# A nanobody interface on a GntR-family regulator

The methionine that begins the target chain is the site's most distinctive residue: in the starting design, the nanobody's CDR3 loop both packs against it and hydrogen-bonds to its backbone. The target is a GntR-family transcriptional regulator from Bacillota, possibly a single domain of it.

Target sequence: MIIKIDSISQIPIYLQLRNEIVRGLGLGLLERGEELPAIRKIADELNINPMTVQKTFNILKAEGFIEIDRRSGARIYRDGNLKDKNFIESLRNQVIEAKARGYSFDDILKVLEEVRDV

Starting nanobody: EVQLVESGGGLVQAGDSLRLSCTASGRIDSFKAVAWFRQAPGKEREFVSVIRIRFGVADYADSVRGRFSISADSAKNTVYLQMNSLKPEDTAVYYCAVSVSGTGLLLGLPSEYDHWGQGTQVTVSS

A model of the two together, with the target as the first chain:
């Protein structure tokens, strides 16, 4: 996948990288159980601090998106799912906010259709 | 060793379309990903597009998103790059590359690719 890091953005780099990895998994650009590169390789290739990559991995592990083994490194989670009632409620609230912003239900459905086939 | 042959390059005018082909000597369903890169004179090789063969999932550089489309035909061992609405800044040598075992995270980087074609020239005149 293409990883986009904007060093000038107000969004911290570690959060940008976390969001890119989660997006890649949701779009199928990363597969479940796939090994991630070593922290130093990611840092070198993206020209960012290795501590920033480490922080990203700690957050992804805490959220359950990755597993970390001291011998084999990090990989995308393999088993189960990460379904969460709080996530569903947040999604519901985003749809309600879209209505408050003037989006029609058909506008929202088009967004859903755009991501269905990925 | 895997051999890759690009074809379909040429000279066209701005707004025209071209379709590049990349044919592999091995079966493409054994590869993790096939990508297109391009290099303009005096510039670094840059990512254009990648397709993950197993699931047919594609990604694109922002400069070509919406204009270019990558696809695979496993029966012909061929990956295509359909280039529409071509611009003079698309002028480059286009390279096909395969990643056999690379990570999906870094597939935008040339270092993740194990085998490269010789390239095909695309020239877009204004």
């Amino acid at each position: 996948m293409i990883i986009k890091i904007d060093s000038i953005s107000q969004i911290p780099i570690y959060l940008q990288l976390r969001n890119e990895i989660v997006r890649g998994l949701g779009l199928g650009l990363l597969e479940r159980g796939e090994e991630l590169p070593a922290i130093r390789k990611i840092a070198d290739e993206l020209n960012i601090n290795p501590m920033t990559v480490q922080k990203t991995f700690n957050i992804l592990k805490a959220e359950g998106f990755i597993e970390i083994d001291r011998r084999s490194g990090a990989r995308i989670y393999r088993d189960g799912n990460l379904k969460d009632k709080n996530f569903i409620e947040s999604l519901r609230n985003q749809v309600i906010e879209a209505k408050a912003r003037g989006y029609s239900f058909d506008d929202i459905l088009k967004v859903l259709e755009e991501v269905r086939d990925v | 060793e895997v051999q890759l042959v690009e074809s379909g390059g040429g000279l066209v005018q701005a707004g025209d379309s071209l379709r590049l082909s990349c044919t592999a000597s091995g079966r493409i369903d054994s590869f993790k990903a096939v990508a297109w890169f391009r290099q303009a004179p005096g510039k670094e090789r840059e990512f254009v597009s990648v397709i993950r063969i197993r699931f047919g999932v594609a990604d694109y550089a922002d400069s070509v998103r919406g204009r270019f489309s990558i696809s695979a035909d496993s029966a012909k061992n061929t990956v295509y790059l359909q280039m529409n609405s071509l611009k003079p800044e698309d002028t480059a040598v286009y390279y096909c590359a395969v990643s056999v075992s690379g990570t999906g995270l870094l597939l935008g980087l040339p270092s993740e690719y194990d085998h490269w074609g010789q390239g095909t020239q695309v020239t877009v005149s204004s």

All structures and binding outcomes here are computed predictions, with no affinity measurements behind them. Residues are numbered sequentially along each chain, not by an antibody scheme. Each variant is built on, and compared with, the best design so far, called the incumbent.

## The hydrophobic patch and its surroundings

The first variant combines D59K in CDR2 with L105Y in CDR3. Binder D59 hydrogen-bonds to the backbone of target I2 and rests against L29, while binder L105 sits among target M1, I3, I21, L30, P37 and I42. In this model, the pair appears to leave the binder far worse at binding, and the starting design stays. No reliable binding arrangement emerges, so the new contacts are unknown. Tyrosine may be too large and polar for the patch, but the charge reversal could also be responsible.

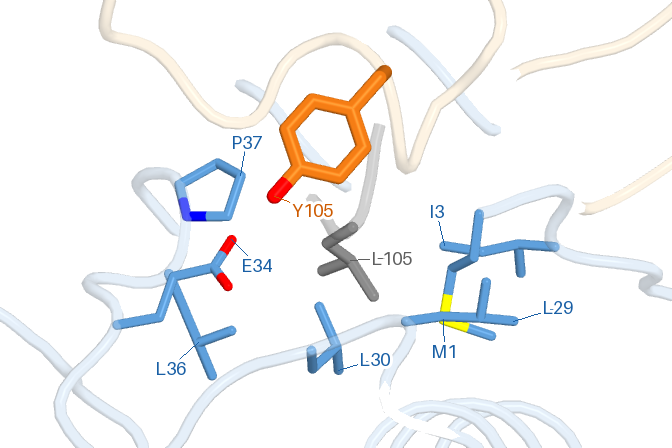
L105Y, with the variant laid onto the earlier pose, shows the old side chain in gray, the new one in orange and target residues including M1, I3, L30 and P37 in blue. Only one of the repeated predictions is pictured each time, with dashes for its possible hydrogen bonds; the discussion ignores those that don't recur across predictions.

R54E in CDR2 comes with L106A in CDR3. Binder R54 only grazes target E31, whereas L106 lies against target P37 and K41. The variant's predicted binding is weaker than the incumbent's, and neither change is kept. E54 has no steady partner, A106 touches target E45, and backbone hydrogen bonds to target M1 and I2 are rearranged or lost. Reduced packing and an acid placed near E31 are both plausible causes.

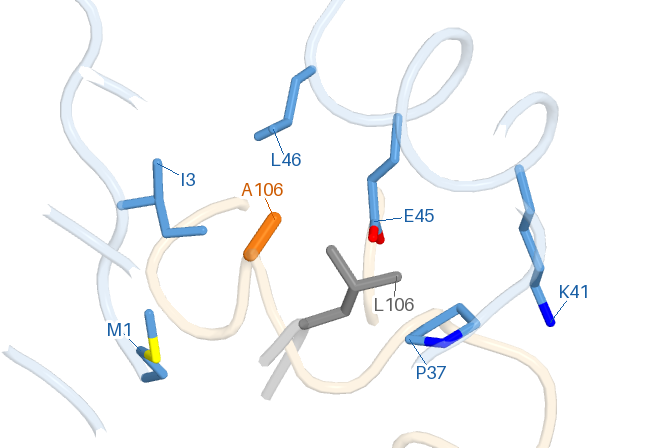
L106A is shown with target residues including P37, K41 and E45.

T103L replaces a CDR3 threonine that touches target P37. The computed effect on binding is favorable, and L103 enters the incumbent. Leucine keeps the P37 contact and reaches target E35, while framework D62 gains packing against target K4. A longer nonpolar side chain may fit this loop better than threonine does, though the added contacts need not be the cause.

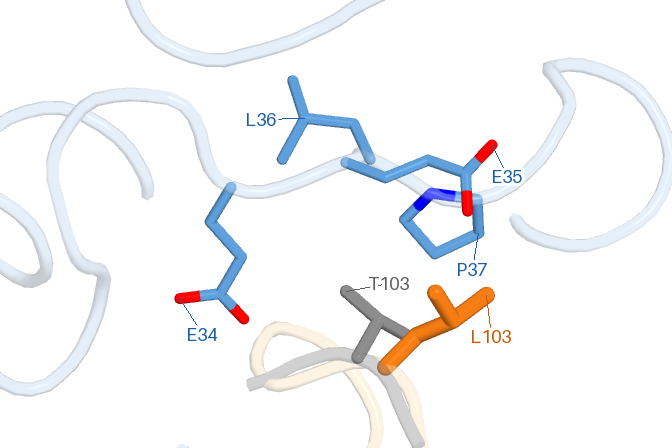
T103L is shown beside target E34, E35, L36 and P37.

G102S adds a side chain to the neighboring CDR3 glycine, which has no lasting contact with the target. With this change, the target is expected to find the binder a far looser partner, so glycine stays. Serine makes no steady contact either, and binder E112 now lies near the like charge of target E45. These contacts hardly explain so large a loss; the loop may need a backbone shape that glycine adopts most easily.

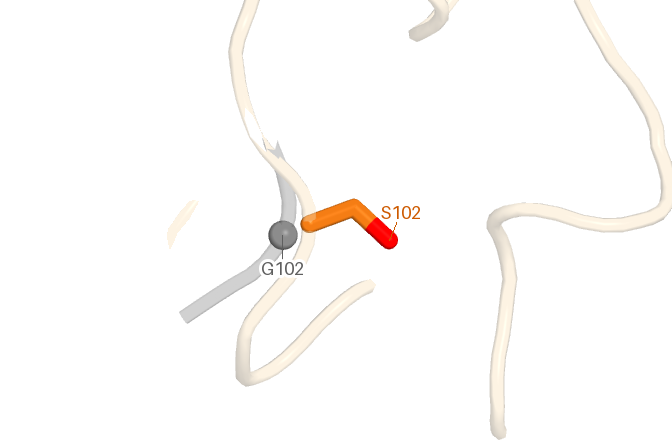
G102S is shown with no target residue close enough to be drawn.

## The acidic rim

L109K puts a positive charge in CDR3 where leucine leans on target E45. In this model, the binder appears about as good as before, and the incumbent stands. Lysine keeps that packing and hydrogen-bonds to the E45 backbone, and binder L106 also reaches E45. No salt bridge forms, which may be why the complementary charge brings no clear gain.

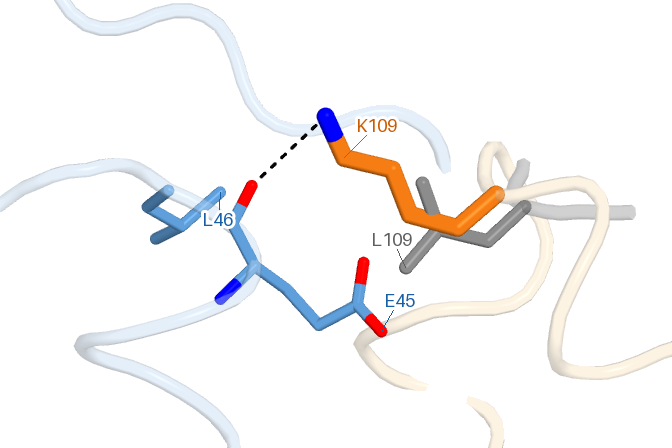
L109K is shown next to target E45 and L46.

R52Y alters a CDR2 arginine that forms salt bridges with target E31 and E34, packs against L29 and E31, and hydrogen-bonds to the L29 backbone. Modelled binding is weaker than the incumbent's, so R52 remains. Tyrosine still touches L29 and bonds to the backbone of target M1, but the salt bridges are gone. This variant alone cannot show that they matter, since the rigid, bulky ring may simply fit poorly.

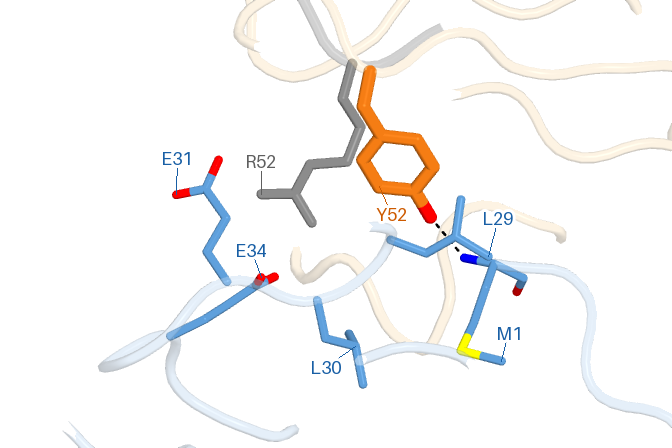
R52Y is shown among target M1, L29, L30, E31 and E34.

K32F replaces a CDR1 lysine that pairs with target E34. Its predicted effect on binding is unfavorable, and the change is dropped. Phenylalanine only brushes E34, and binder D62 loses its packing on target K4. The likely cost is trading a salt bridge for a ring that offers a carboxylate little.

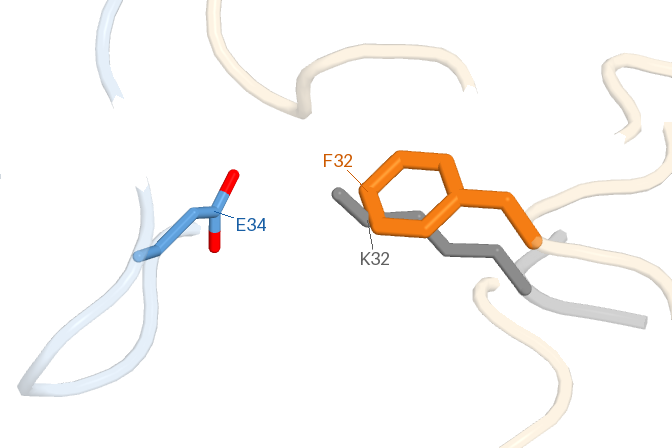
K32F is shown opposite target E34.

F55N changes a CDR2 phenylalanine lying against target E31. The target is predicted to find this binder a tighter partner, and N55 joins L103 in the incumbent. Asparagine hydrogen-bonds to the backbone of target G28, although binder D62 stops packing against target K4. A polar amide probably suits this edge of backbone and acidic groups better than an aromatic ring.

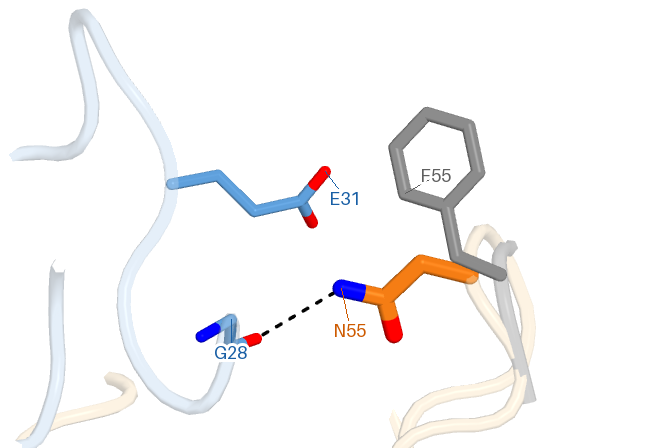
F55N is shown with target G28 and E31.

## The proline loop and the amino terminus

L103S shortens the CDR3 leucine that covers target E35 and P37. In this model, the change seems to leave binding no better or worse, and leucine is retained. Serine touches only P37. The E35 contact therefore looks dispensable, and side-chain size alone does not explain leucine's earlier advantage over threonine.

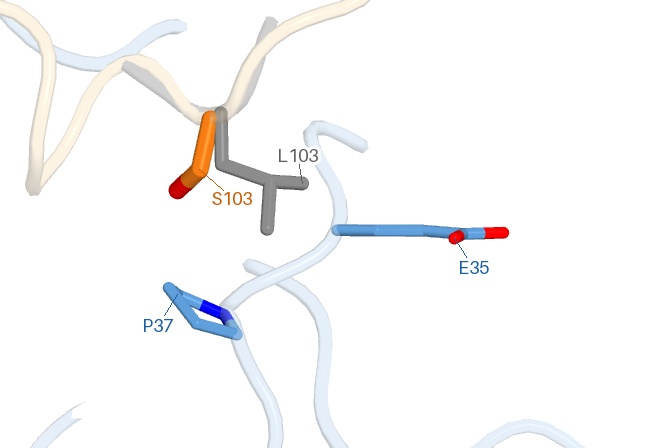
L103S is shown beside target E35 and P37.

The next variant pairs R54F with L103Q. In the incumbent, R54 forms a salt bridge with target E31, and L103 rests on target E35 and P37. Computed binding is weaker than the incumbent's, and both changes are set aside. F54 packs against E31, which binder R52 ceases to do, while Q103 keeps P37 and hydrogen-bonds to target K41. Since position 103 tolerates polar serine and both variants lacking R54 fare worse, suspicion falls on losing the arginine, though no variant isolates it.

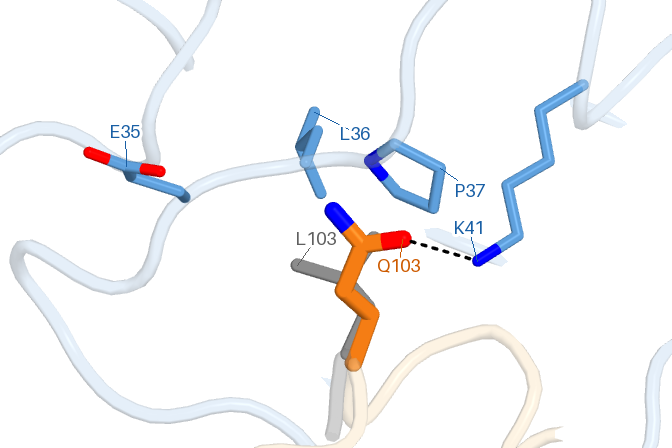
L103Q is shown with target E35, L36, P37 and K41.

D59I and G108I place isoleucines beside the target's amino terminus. Binder D59 bonds to the backbone of target I2 and touches L29, while G108 in CDR3 only skims target M1 and I2 in the incumbent. The predicted effect is strongly unfavorable, and the incumbent is unchanged. I59 packs against I2 and L29, and I108 against M1 and I2, but the I2 backbone bond disappears. Target E31 also loses its salt bridge with binder R52 while gaining a hydrogen bond from N55. The added nonpolar contact may fail to repay the lost polar bonds, or a branched residue may distort CDR3.

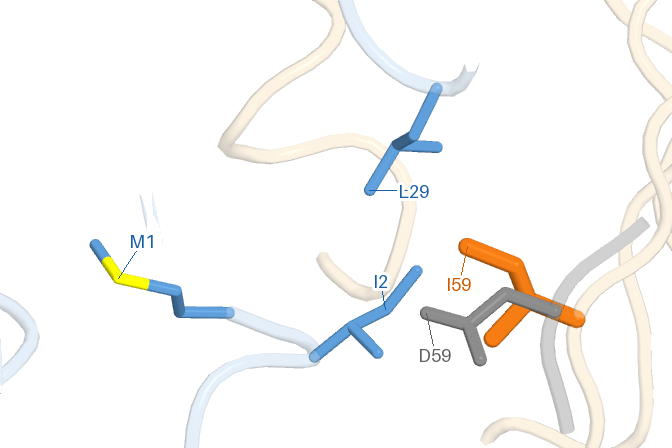
D59I is shown against target M1, I2 and L29.

## The helix bearing target K41 and E45

L109K returns, now in a binder carrying N55, with the original leucine still against target E45. The target is expected to find it an essentially unchanged partner, and L109 stays. Lysine again packs on E45 and bonds to its backbone. Binder L106 and S111 gain contacts with E45, and G108 gains a backbone bond with target M1. Extra contacts evidently do not guarantee better predicted binding.

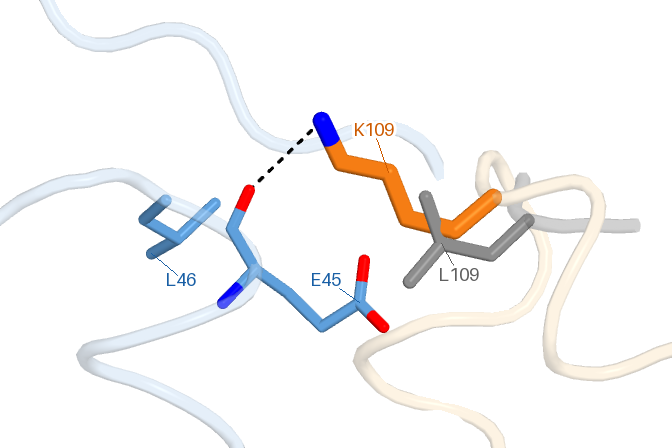
L109K is shown alongside target E45 and L46.

L103Y and S111R change CDR3 together. Binder L103 contacts target E35 and P37, while S111 scarcely reaches target E45. In this model, the pair appears to leave the binder better at binding, and both changes enter the incumbent. Tyrosine spreads across target E35, L36, P37 and K41, arginine forms a salt bridge with E45, and binder L106 also packs against E45. Broader coverage and charge pairing could each help, and their shares cannot be separated.

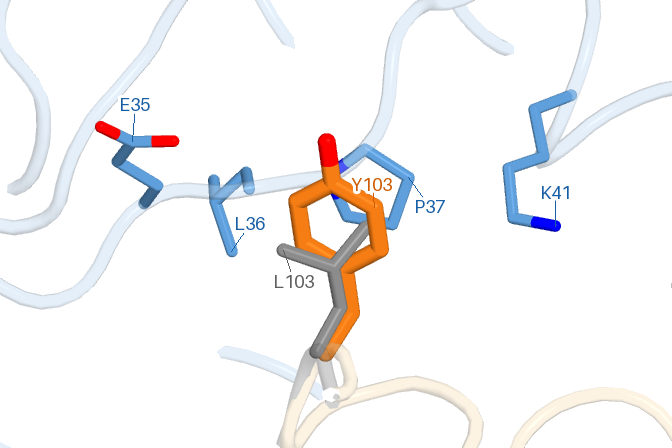
L103Y is shown over target E35, L36, P37 and K41.

## The CDR2 edge and the CDR3 tip

R52L removes the arginine that bridges to target E31 and E34, packs on L29 and E31, and bonds to the L29 backbone. The variant's predicted binding is on par with the incumbent's, which keeps R52. Leucine retains only the packing against L29. The arginine's polar contacts thus seem dispensable in this background, suggesting that tyrosine's earlier penalty reflects its shape or bulk.

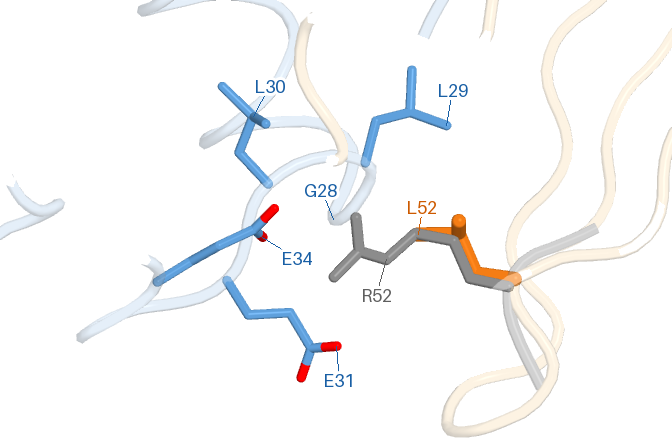
R52L is shown with target G28, L29, L30, E31 and E34.

N55Q lengthens the CDR2 amide that bonds to the backbone of target G28. The computed effect on binding is roughly neutral, and N55 is retained. Glutamine instead hydrogen-bonds to and packs against target E31, while binder R52 loses its E31 salt bridge and its packing on L29 and E31. Gains and losses may cancel, and either amide appears acceptable here.

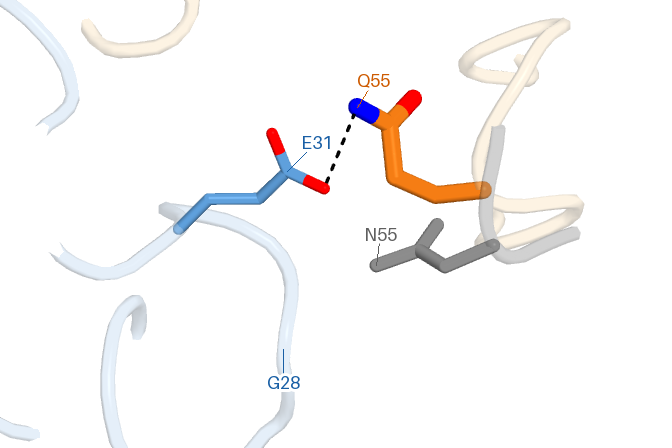
N55Q is shown near target G28 and E31.

L105Y and L107W introduce aromatic residues at the CDR3 tip. Binder L105 occupies the patch formed by target M1, I3, I21, L30, P37 and I42, whereas L107 makes only glancing contact with M1. The target is predicted to find this binder a far looser partner, and neither change is adopted. The binder shifts on the target: Y105 gives up the patch for a bond to the L29 backbone, while W107 packs against I3, L17, I42, E45 and L46 and bonds to E45 and the I3 backbone. Binder D59 trades its bond to target I2 for M1 and R23, and the salt bridges from binder R52 and D62 to target E31 and K4 break. Both variants containing L105Y fare very poorly, suggesting that tyrosine does not fit, although it is never tested alone.

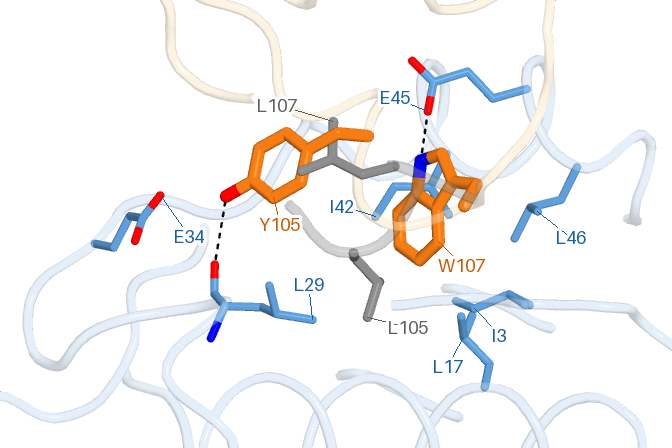
L105Y and L107W are shown with the old binder laid onto the new pose, near target residues including I3, L17, L29, I42 and E45.

## The complete interface

The best design carries F55N, T103Y (by way of leucine) and S111R. It is predicted to bind far better than the starting nanobody, and its interface is modelled with confidence.

Final nanobody: EVQLVESGGGLVQAGDSLRLSCTASGRIDSFKAVAWFRQAPGKEREFVSVIRIRNGVADYADSVRGRFSISADSAKNTVYLQMNSLKPEDTAVYYCAVSVSGYGLLLGLPREYDHWGQGTQVTVSS

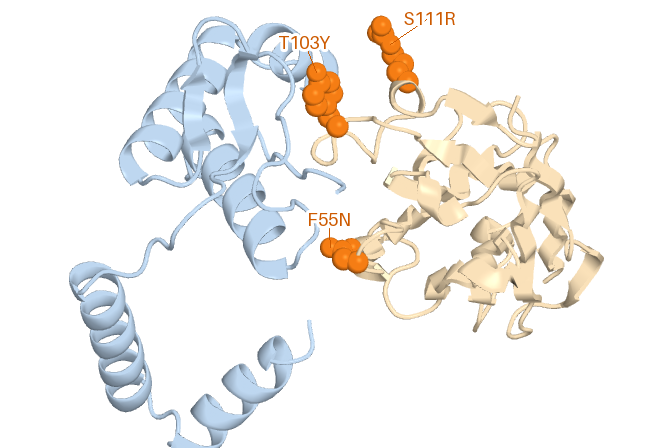
The whole final complex is shown with the target in pale blue, the binder in pale orange and the side chains that differ from the start as orange spheres.

The predictions favor a binder that seats leucine 105 in the target's hydrophobic patch, with L106 alongside, and holds the target's amino-terminal backbone through D59, G104 and G108. Around this core they favor complementary charges: binder K32, R54 and R111 facing target E34, E31 and E45, and binder D62 and E112 facing target K4 and K41. Of these, only K32 is tested by a change of its own.

Binder position 55 does better with an amide than with phenylalanine. Position 103 accepts leucine or serine, and does best as tyrosine when accompanied by R111. Position 52 accepts arginine or leucine, and position 109 leucine or lysine. The predictions argue against the aromatic replacements at 32 and 52 and against giving up G102. With less certainty, because the changes come in pairs, they also disfavor bulkier residues at 105, 107 and 108, a shortened side chain at 106, and the loss of R54 or D59.